# Antibody Fv variants against GrpE

The target is protein GrpE from the Parcubacteria group: MTDDDKKLKNEAENEDITFETELDSDNAKDPVEMIKTLKEKLKISQKERQEYLEGWQRTKADFVNAKKHEEEERGEFVKFSKRELIKELLPTLDSFHTAFGNKEAWEKVDLNWRMGVQYIYSQLLGALEKHGITLIDPKVGEPFDPAKHASISTVPTANKAEDHTVQAVVQKGYALHGKILEPARVKIYEYRE

The starting Fv, numbered sequentially along each chain, with H: and L: marking its heavy and light chains and target residues left unprefixed: VH: QVELVQSGAEVKKPGESLKISCKGSGYTFEWYGMGWVRQAPGKGLEWMGIIFPVASDSRYSPSFQGQVTISADKSISTAYLQWSSLKASDTAMYYCAREGYGDRKNTYEYWGQGTLVTVSS VL: DIALTQPASVSGSPGQSITISCTGTSSDVGRYYGVSWYQQHPGKAPKLMIYEDSDRPSGVSNRFSGSKSGNTASLTISGLQAEDEADYYCSSFVYSTLTWVFGGGTKLTVL

Predicted structure:
């Protein structure tokens, strides 16, 4: 026994009111043609369900990807939210370096005061490093890197191997989470025959 | 990752000089004070002093003032502990230790593996 | 010159709580940065366990707690375990001399 009679009755009852009304008016006279029509409608409905499922899966994937992207952008915002404040502090750091570098004047200061100033410097820089600040202080002979260094002048050299290498660091640079805040200001060698 | 790697064990005679080292990596060396701590065999920890490499200024425990020299070479991220004339009583384990980050700046959070110095005739 | 006095040894059984004291000779003990505590197993470098009297670094078990009252700091280890057997040192920044000092150390034995 096939499900045809069962399907004809159950499909008509299982469809919405509008669908059942339309079916009754068009196919009430021929049970075989009604079964064929209902089977075709079922096939279309199953295809539409599959299309909605695929669309849902695609939308869900898009949502997951959008959420991941937003989380990444939020993480970048947190990392760099202090950028302008930190840039305003950089002249203060340079002032510490100037004081330390003037050894004649520095060494005339009482040791207790010098140590106190260095404690303050260390506390400030330690806090900055915890938040992602790093130093750009290339060594003499290191290749010039225009992404991290700014050339302020050149020094002639007869040694071709020194061409475009760091001769001196005039002012240290800084990065925040790897992105440059201030390049290191350097003198570079320039080969001249 | 912050790492402090100290020079190897030393066996010396009284009156000899010695310079031991501590190389820091994984951080900006000049931004942190580096302390030295002594531990004689079977004894406790003794704070010897600290150096701030940025200006190469050192401060010593009163017990070690004039007994040792603490120095640093920030170009190679290395701190040093040095004796001009060792005594048998200098036999000990010597640790370098770096200050912690942020609110732990007043502690020694990172430690080297230690350098054993043995001074005997 | 400031000294930090600790008991030479303490002992406890597994699961018990023990307390190690650290008493300073002046009011300068832990004045600005509190007292810190270090654990040292034989042949190993010290490990920071407590800072600013009571704070724990990341990765230190909450079985370790610290407190300070007057010139006396205390380290308490609850739920004592065999691996807690070690030497423990308190330390303080000495503001008047801008130096650091360690206590004499306490050997903890787990029975």
């Amino acid at each position: 026994m096939t499900d045809d009679d069962k399907k004809l009755k159950n499909e008509a009852e299982n469809e919405d009111i509008t669908f059942e009304t339309e079916l009754d008016s068009d196919n009430a006279k021929d049970p075989v043609e009604m079964i064929k029509t209902l089977k075709e409608k079922l096939k279309i409905s199953q295809k539409e369900r599959q299309e909605y499922l695929e669309g849902w899966q695609r939308t869900k994937a898009d949502f997951v990807n959008a959420k991941k992207h937003e989380e990444e952008e939020r993480g970048e915002f947190v990392k760099f939210s202090k950028r302008e404040l930190i840039k305003e502090l950089l002249p203060t750091l340079d002032s510490f370096h100037t004081a330390f570098g003037n050894k004649e004047a520095w060494e005339k200061v009482d040791l207790n005061w010098r140590m106190g100033v260095q404690y303050i410097y260390s506390q400030l820089l330690g806090a900055l490093e915890k938040h992602g600040i790093t130093l750009i202080d290339p060594k003499v002979g290191e290749p010039f890197d225009p992404a991290k260094h700014a050339s302020i002048s050149t020094v002639p050299t007869a040694n071709k191997a020194e061409d475009h290498t760091v001769q001196a660091v005039v002012q240290k640079g800084y990065a925040l989470h790897g992105k440059i805040l201030e390049p290191a200001r350097v003198k570079i060698y320039e080969y001249r025959e | 990752q912050v790492e402090l790697v100290q020079s190897g064990a030393e066996v010396k005679k009284p009156g000899e000089s010695l310079k031991i080292s501590c190389k820091g990596s994984g951080y900006t060396f000049e931004w942190y004070g580096m302390g030295w701590v002594r531990q004689a065999p079977g004894k406790g920890l003794e704070w010897m002093g600290i150096i701030f490499p940025v200006a190469s200024d050192s401060r010593y425990s009163p017990s070690f003032q004039g007994q040792v020299t603490i120095s640093a070479d920030k170009s190679i991220s290395t701190a040093y502990l040095q004796w001009s004339s060792l005594k048998a009583s200098d036999t000990a384990m010597y640790y370098c230790a770096r200050e912690g980050y942020g609110d732990r700046k007043n502690t020694y959070e990172y430690w080297g593996q230690g350098t054993l110095v043995t001074v005997s005739s | 010159d400031i000294a930090l006095t600790q008991p030479a040894s303490v002992s406890g059984s597994p699961g018990q709580s023990i307390t190690i004291s650290c008493t300073g000779t002046s009011s300068d003990v832990g004045r600005y940065y509190g007292v810190s505590w270090y654990q040292q197993h034989p042949g190993k470098a010290p490990k920071l366990m407590i800072y600013e009297d009571s704070d724990r670094p990341s990765g230190v078990s909450n079985r370790f707690s610290g407190s300070k009252s007057g010139n006396t700091a205390s380290l308490t280890i609850s739920g004592l375990q065999a691996e807690d057997e070690a030497d423990y040192y308190c330390s303080s920044f000495v503001y008047s001399t801008l130096t650091w000092v360690f206590g004499g150390g306490t050997k903890l034995t787990v029975l």

All structures and binding effects described here come from computation, and none has been measured.

## Round 1: H:W31A + H:Y32R + H:V54W

In CDR-H1, H:Trp31 lies against the target's Tyr121, Leu125, Glu129 and strand residues Ile133 to Leu135, with hydrogen bonds to Tyr121 and Ser122. H:Tyr32 contacts Gly126 and hydrogen-bonds to Glu129, while H:Val54 in CDR-H2 touches Phe100, Gln118 and Tyr121.

With the starting design as the reference, these changes sharply lower predicted affinity and are dropped. The variant has no reliable modelled pose. Removing a broad aromatic surface while crowding the valine's site could explain the loss, though no single change can be blamed.

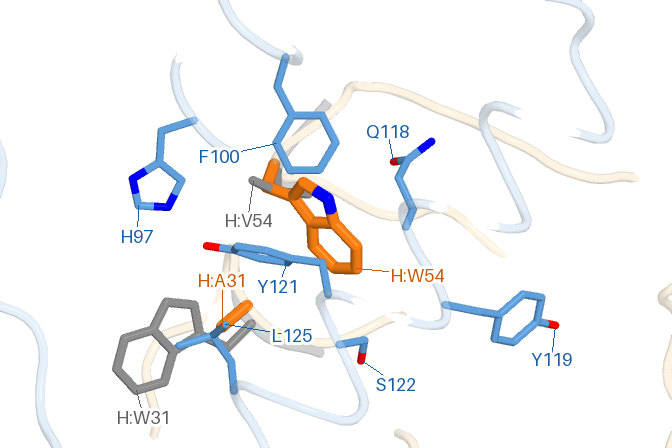
H:W31A and H:V54W overlaid on the reference pose near Phe100, Tyr121 and Leu125, with old side chains gray, new ones orange and target residues blue. These views use one predicted model apiece and draw its polar contacts as dashes; the discussion ignores those that don't recur across predictions.

## Round 2: H:Y27F + H:T28N + H:F52W

H:Tyr27 only grazes Glu129, whereas its CDR-H1 neighbor H:Thr28 hydrogen-bonds to that residue through both backbone and side chain and touches Leu135. H:Phe52 in CDR-H2 rests on the helical residues Met115, Gln118, Tyr119 and Ser122.

Upon these changes, the complex is predicted to form far less readily, so the reference stands. The new contacts are uncertain. Tryptophan may be too large for this helix face, and asparagine may not reproduce threonine's bonding geometry.

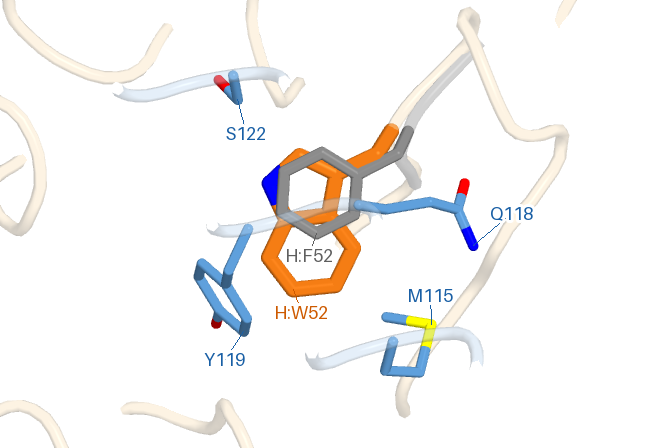
H:F52W overlaid on the reference pose beside Met115, Gln118, Tyr119 and Ser122.

## Round 3: H:Y32R + H:D57E + H:D103S

H:Asp57 in CDR-H2 forms a salt bridge with Arg114 and hydrogen bonds with Trp106 and Gln118. H:Tyr32 sits against Gly126 and Glu129, and H:Asp103 in CDR-H3 brushes Lys130.

In silico, the variant's affinity falls far below that of the reference, and it is set aside. No dependable pose emerges. Glutamate keeps the charge of H:Asp57, but its extra length may misalign the polar network, and arginine may substitute poorly for a flat ring at H:32.

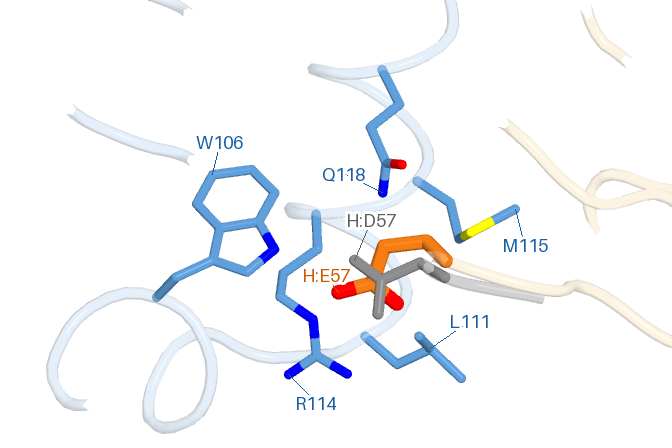
H:D57E overlaid on the reference pose near Trp106, Arg114 and Gln118.

## Round 4: H:Y32A + H:S58T + H:K105Q

H:Lys105 in CDR-H3 hydrogen-bonds to Ser122 and lies along Gln123. H:Ser58 in CDR-H2 has only glancing contact with Leu111 and Met115, and H:Tyr32 meets Gly126 and Glu129.

The substitutions reduce predicted affinity and are not kept. The variant cannot be placed with confidence, but alanine can supply neither the ring nor the hydroxyl of H:Tyr32, which is one plausible cost.

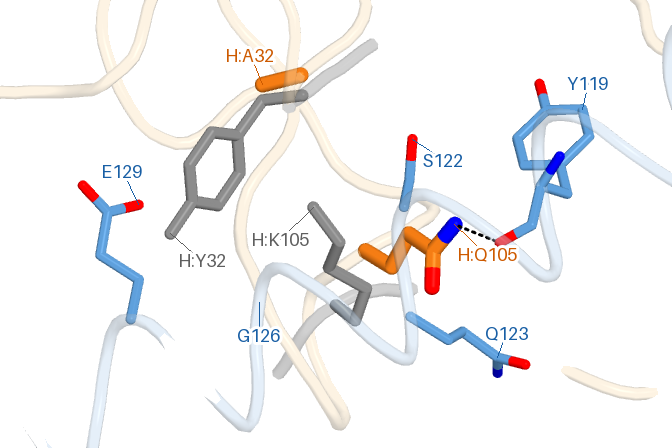
H:K105Q and H:Y32A with Ser122, Gln123, Gly126 and Glu129.

## Round 5: H:T28Q + H:G33A + H:V54I

H:Thr28 bonds to Glu129, H:Gly33 in CDR-H1 just reaches Ser122, and H:Val54 sits among Phe100, Gln118 and Tyr121.

With these changes installed, the Fv is expected to be a far inferior binder, and the reference is retained. Its binding geometry is unresolved. Every replacement is larger than the original, so crowding is possible, although its location is unknown.

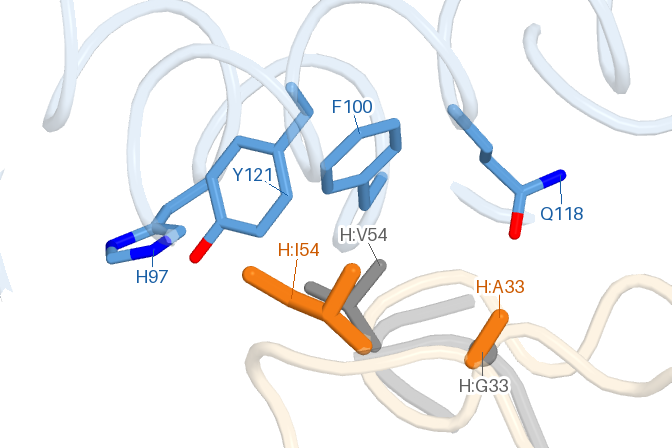
H:V54I and H:G33A overlaid on the reference pose with Phe100, Gln118 and Tyr121.

## Round 6: H:W31F + H:D57E + H:K105G

H:Trp31 spans the helix and strand around Leu125 and Leu135, H:Asp57 pairs with Arg114, and H:Lys105 bonds to Ser122.

If the Fv takes on these changes, its predicted engagement is severely impaired, so they are dropped. Without a trustworthy pose, the explanation rests on chemistry. Phenylalanine is smaller than tryptophan and lacks its hydrogen-bond donor, and glycine may loosen CDR-H3. H:D57E again accompanies a large loss without being tested alone.

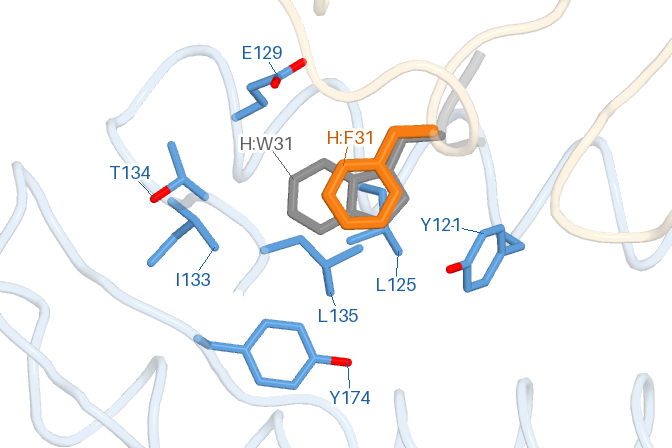
H:W31F overlaid on the reference pose among Tyr121, Leu125, Ile133 and Leu135.

## Round 7: H:Y32N + H:Y101D + H:K105H

H:Tyr32 and the CDR-H3 residue H:Tyr101 both lean on Glu129, while H:Lys105 contacts Ser122 and Gln123.

Against the reference, this set greatly lowers computed affinity and is discarded. The new side chains cannot be located reliably. Losing both aromatic rings probably costs packing, and aspartate at H:101 could be repelled by Glu129.

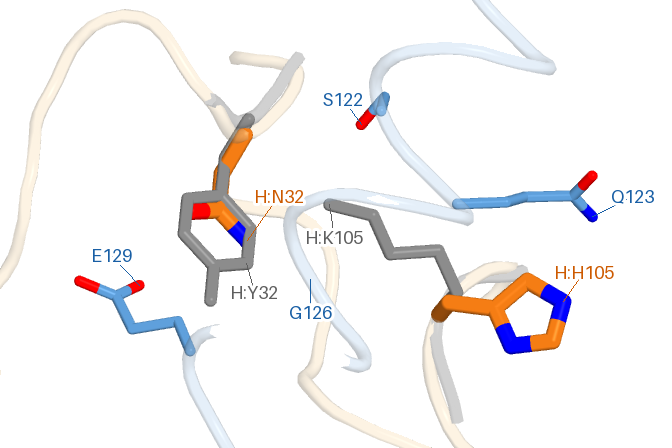
H:K105H and H:Y32N overlaid on the reference pose near Ser122, Gln123 and Glu129.

## Round 8: L:L98M

L:Leu98 in CDR-L3 rests against Tyr119. Upon its change to methionine, the complex is predicted to form about as readily, and the reference keeps leucine.

L:Met98 only skims Gly116, and L:Phe93 also loses its contact with Tyr119. These light-chain contacts therefore seem to contribute little in this setting.

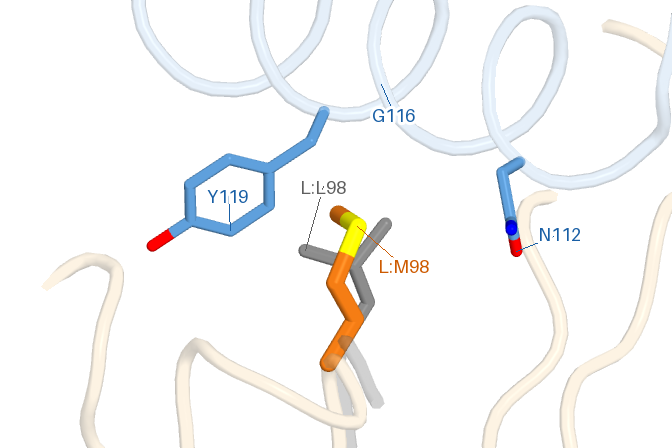
L:L98M with Asn112, Gly116 and Tyr119.

## Round 9: H:W31D + H:E99I + L:W100L

H:Trp31 covers the largely nonpolar patch around Leu125, Ile133 and Leu135. H:Glu99 in CDR-H3 lightly touches Tyr119 and Ser122, and L:Trp100 in CDR-L3 has no consistent target contact.

In silico, affinity declines relative to the reference, which stays in place. The pose is uncertain, but a small, charged aspartate is probably a poor match for the tryptophan's patch. The other changes might disturb how the loops support each other.

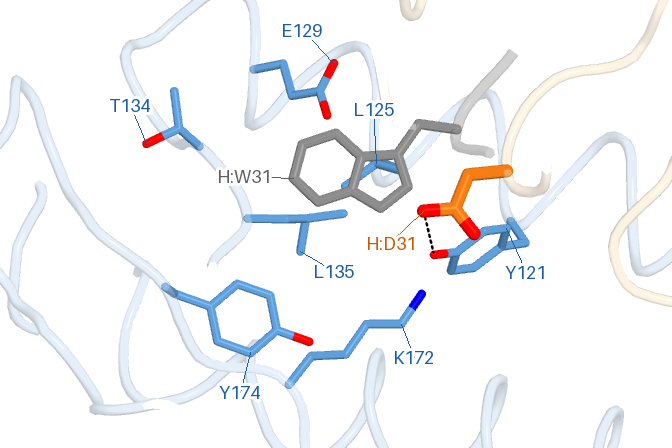
H:W31D with Tyr121, Leu125, Glu129 and Leu135.

## Round 10: H:E30T

H:Glu30 in CDR-H1 has mixed surroundings, forming a salt bridge with Lys172 while lying close to the negatively charged Asp137.

The substitution enhances predicted affinity, and this variant becomes the reference. H:Thr30 makes only faint contact with Tyr121. The salt bridge is gone, as are the side-chain hydrogen bonds from H:Thr28 to Glu129 and from H:Trp31 to Tyr121. Relief of repulsion from Asp137 may outweigh those losses, but the contacts alone do not clearly explain the gain.

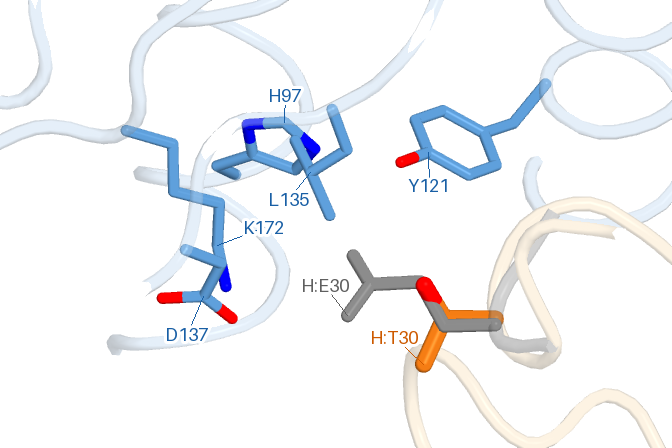
H:E30T with Tyr121, Asp137 and Lys172.

## Round 11: H:A55T + H:Y101L + H:K105Q

In the new reference, H:Ala55 in CDR-H2 touches Phe100, Trp106 and Gln118, and its backbone bonds to Gln118. H:Tyr101 grazes Gly126 and Lys130, and H:Lys105 lies against Gln123.

With these changes installed, the Fv is predicted to be an inferior binder, and the set is not adopted. H:Thr55 keeps the aromatic contacts and makes a backbone hydrogen bond to Lys103, but no longer engages Gln118. H:Leu101 settles on Ser122, Leu125 and Gly126, and H:Gln105 bonds to Ser122.

Meanwhile, H:Trp31 loses its packing with Tyr121 and its bond to Ser122, and H:Tyr32 leaves Gly126. The leucine may be intruding on the surface that CDR-H1 uses, so its new contacts could come at the expense of more useful ones.

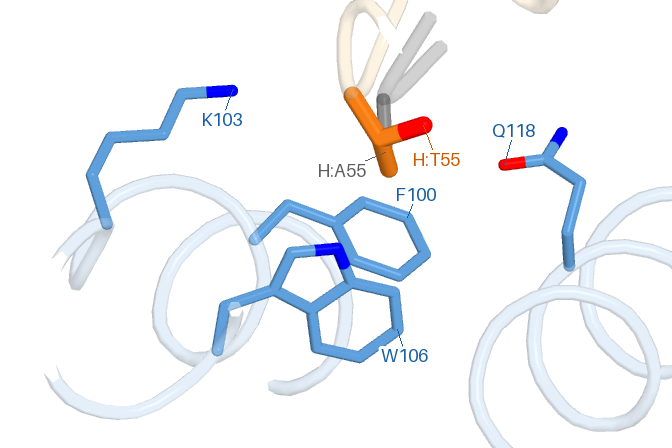
H:A55T with Phe100, Lys103, Trp106 and Gln118.

## Round 12: H:T30E + H:G33P + H:N106F

H:Thr30 and H:Gly33 make marginal contact with Tyr121 and Ser122, respectively. H:Asn106 in CDR-H3 hydrogen-bonds to Tyr119.

When the Fv takes on these changes, its predicted engagement is enhanced, making it the new reference. H:Phe106 trades the hydrogen bond for packing against Tyr119, and H:Pro33 brushes Tyr119 and Ser122. H:Glu30 touches Leu135 and again faces both Lys172 and Asp137, and the hydrogen bonds lost in round 10 return. On the other hand, framework H:Lys74 approaches the like-charged Lys172, and H:Phe52, H:Ala55 and L:Phe93 lose some packing.

Aromatic contact with Tyr119 and a stiffer CDR-H1 are plausible benefits. Because threonine outperforms glutamate when H:30 alone changes, the restored glutamate may simply be carried along by the other changes.

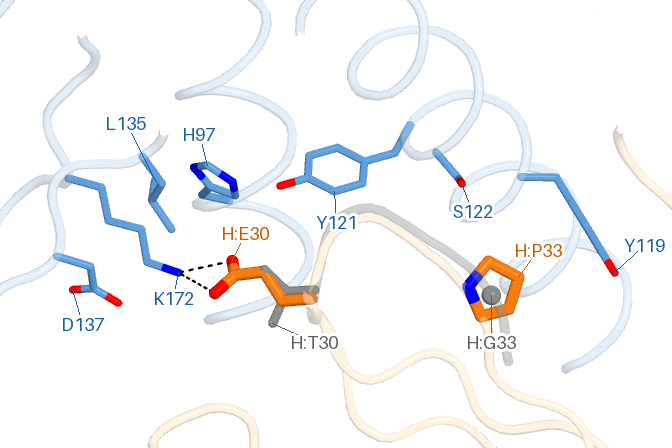
H:T30E and H:G33P with Tyr119, Ser122, Leu135, Asp137 and Lys172.

## Round 13: H:A55T + H:K105Q + L:L98M

H:Ala55 now rests on Phe100 and Trp106. H:Lys105 bonds to Ser122 and touches Gln123, while L:Leu98 contacts Asn112 and Met115.

With the reference as the baseline, this set raises predicted affinity and is carried forward. H:Thr55 retains the aromatic contacts, adds packing and a hydrogen bond with Gln118, and bonds through its backbone to Lys103. H:Gln105 bonds to the backbone of Tyr119 and lies against Tyr119 and Gln123. L:Met98 keeps leucine's partners. Nearby, H:Tyr101 gains Gly126 and Ala127, and the H:Gly102 backbone bonds to Gln123. H:Trp31 loses its bond to Tyr121, and H:Val54 and H:Asp57 lose packing with Gln118.

The gain may reflect threonine's added hydroxyl and a closer fit of CDR-H3. Both heavy-chain changes also appear in round 11, which suggests that the loss there comes from H:Y101L or that their value depends on the surrounding residues.

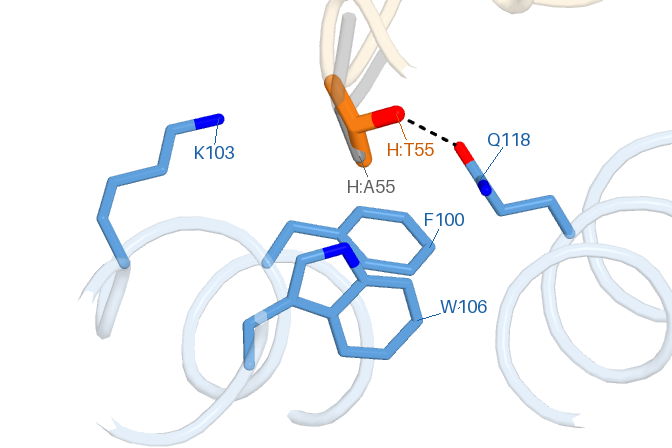
H:A55T among Phe100, Lys103, Trp106 and Gln118.

## Round 14: H:F52I + H:D57G + H:F106W

H:Phe52 covers Met115, Gln118 and Tyr119, and H:Phe106 also meets Tyr119. H:Asp57 bonds to Trp106 and Gln118, pairs with Arg114 and touches Leu111.

Upon these changes, the modelled complex forms far less readily, and the reference is unchanged. H:Ile52 keeps the same partners and H:Trp106 reaches both Tyr119 and Gln123, but H:Gly57 merely skims Met115 and Gln118. Despite some new contacts elsewhere, H:Trp31 loses Tyr121, H:Val54 loses Phe100, and H:Thr55 loses Lys103. Removing the aspartate's polar network and shifting CDR-H2 is a likely cause, though the other changes may contribute.

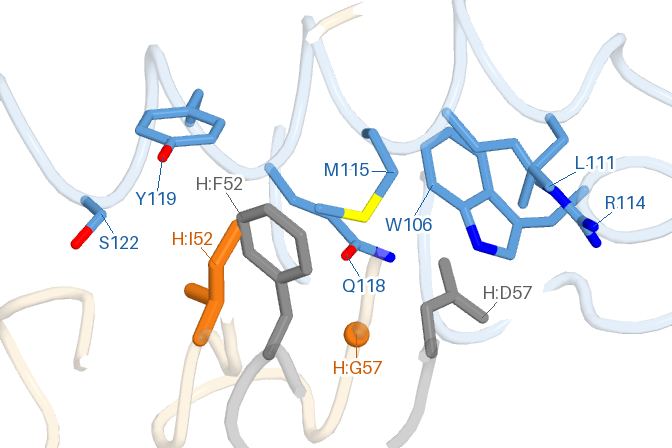
H:F52I and H:D57G with Trp106, Arg114, Met115, Gln118 and Tyr119.

## Round 15: H:T55K

H:Thr55 fits against Phe100, Trp106 and Gln118, with hydrogen bonds to Gln118 and Lys103.

In silico, the lysine variant's affinity declines steeply, so threonine stays. H:Lys55 still touches both aromatic residues and bonds to the backbone of Phe100, but gives up threonine's hydrogen bonds. H:Val54 trades Tyr121 for Gln118, H:Asp57 loses Leu111, and H:Tyr101 loses Ala127. This site appears to suit a compact, neutral residue, and a long, positive one may be especially unwelcome near Lys103 and Arg114.

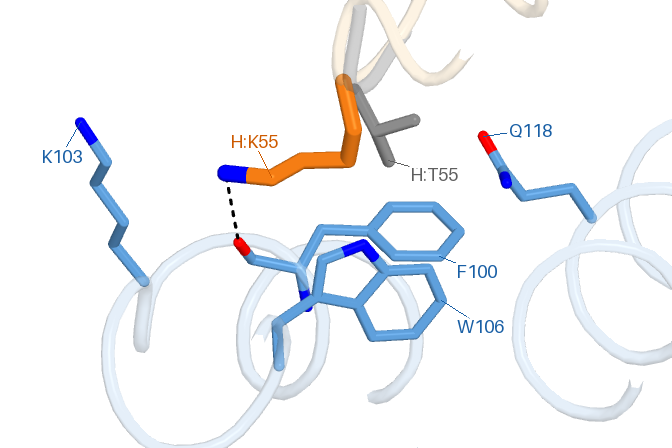
H:T55K with Phe100, Lys103, Trp106 and Gln118.

## The design with H:G33P + H:A55T + H:K105Q + H:N106F + L:L98M

The round 13 variant is the best of the series, with a confidently modelled interface and far better predicted binding than the start: VH: QVELVQSGAEVKKPGESLKISCKGSGYTFEWYPMGWVRQAPGKGLEWMGIIFPVTSDSRYSPSFQGQVTISADKSISTAYLQWSSLKASDTAMYYCAREGYGDRQFTYEYWGQGTLVTVSS VL: DIALTQPASVSGSPGQSITISCTGTSSDVGRYYGVSWYQQHPGKAPKLMIYEDSDRPSGVSNRFSGSKSGNTASLTISGLQAEDEADYYCSSFVYSTMTWVFGGGTKLTVL

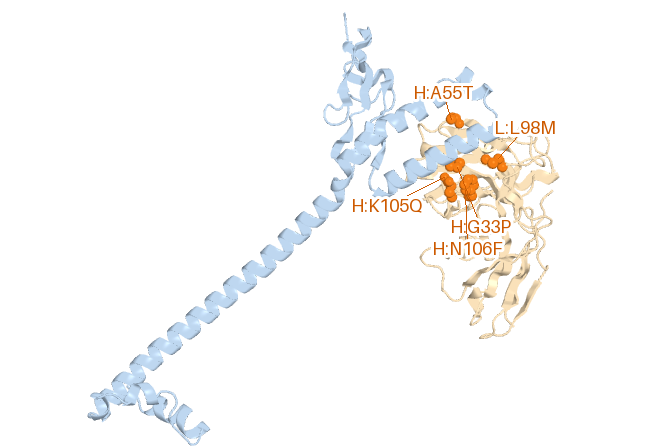
The final complex, with the target pale blue, the binder pale orange and side chains that differ from the start as orange spheres.

## What GrpE wants from a binder

The predictions favor a heavy-chain interface along the target helix from Arg114 to Lys130. In CDR-H1, they favor the large ring of H:Trp31 across the helix and strand, with H:Thr28 and H:Tyr32 donating hydrogen bonds to Glu129. In CDR-H2, they favor aromatic H:Phe52, compact H:Val54 and H:Thr55 near Phe100, and the short acid H:Asp57 facing Trp106, Arg114 and Gln118.

Around Tyr119, the preferred combination includes H:Pro33, neutral polar H:Gln105 and aromatic H:Phe106, with H:Tyr101 farther along the helix. L:98 appears to accept leucine or methionine. Threonine at H:30 is favored in the starting background but is untested in the final one.

The predictions argue most directly against lysine at H:55. They also disfavor shrinking H:Trp31, replacing H:Tyr32 or H:Tyr101, resizing H:Phe52, enlarging H:Val54, and lengthening or removing the acid at H:57. Those cautions are less certain, because each rests on changes made together.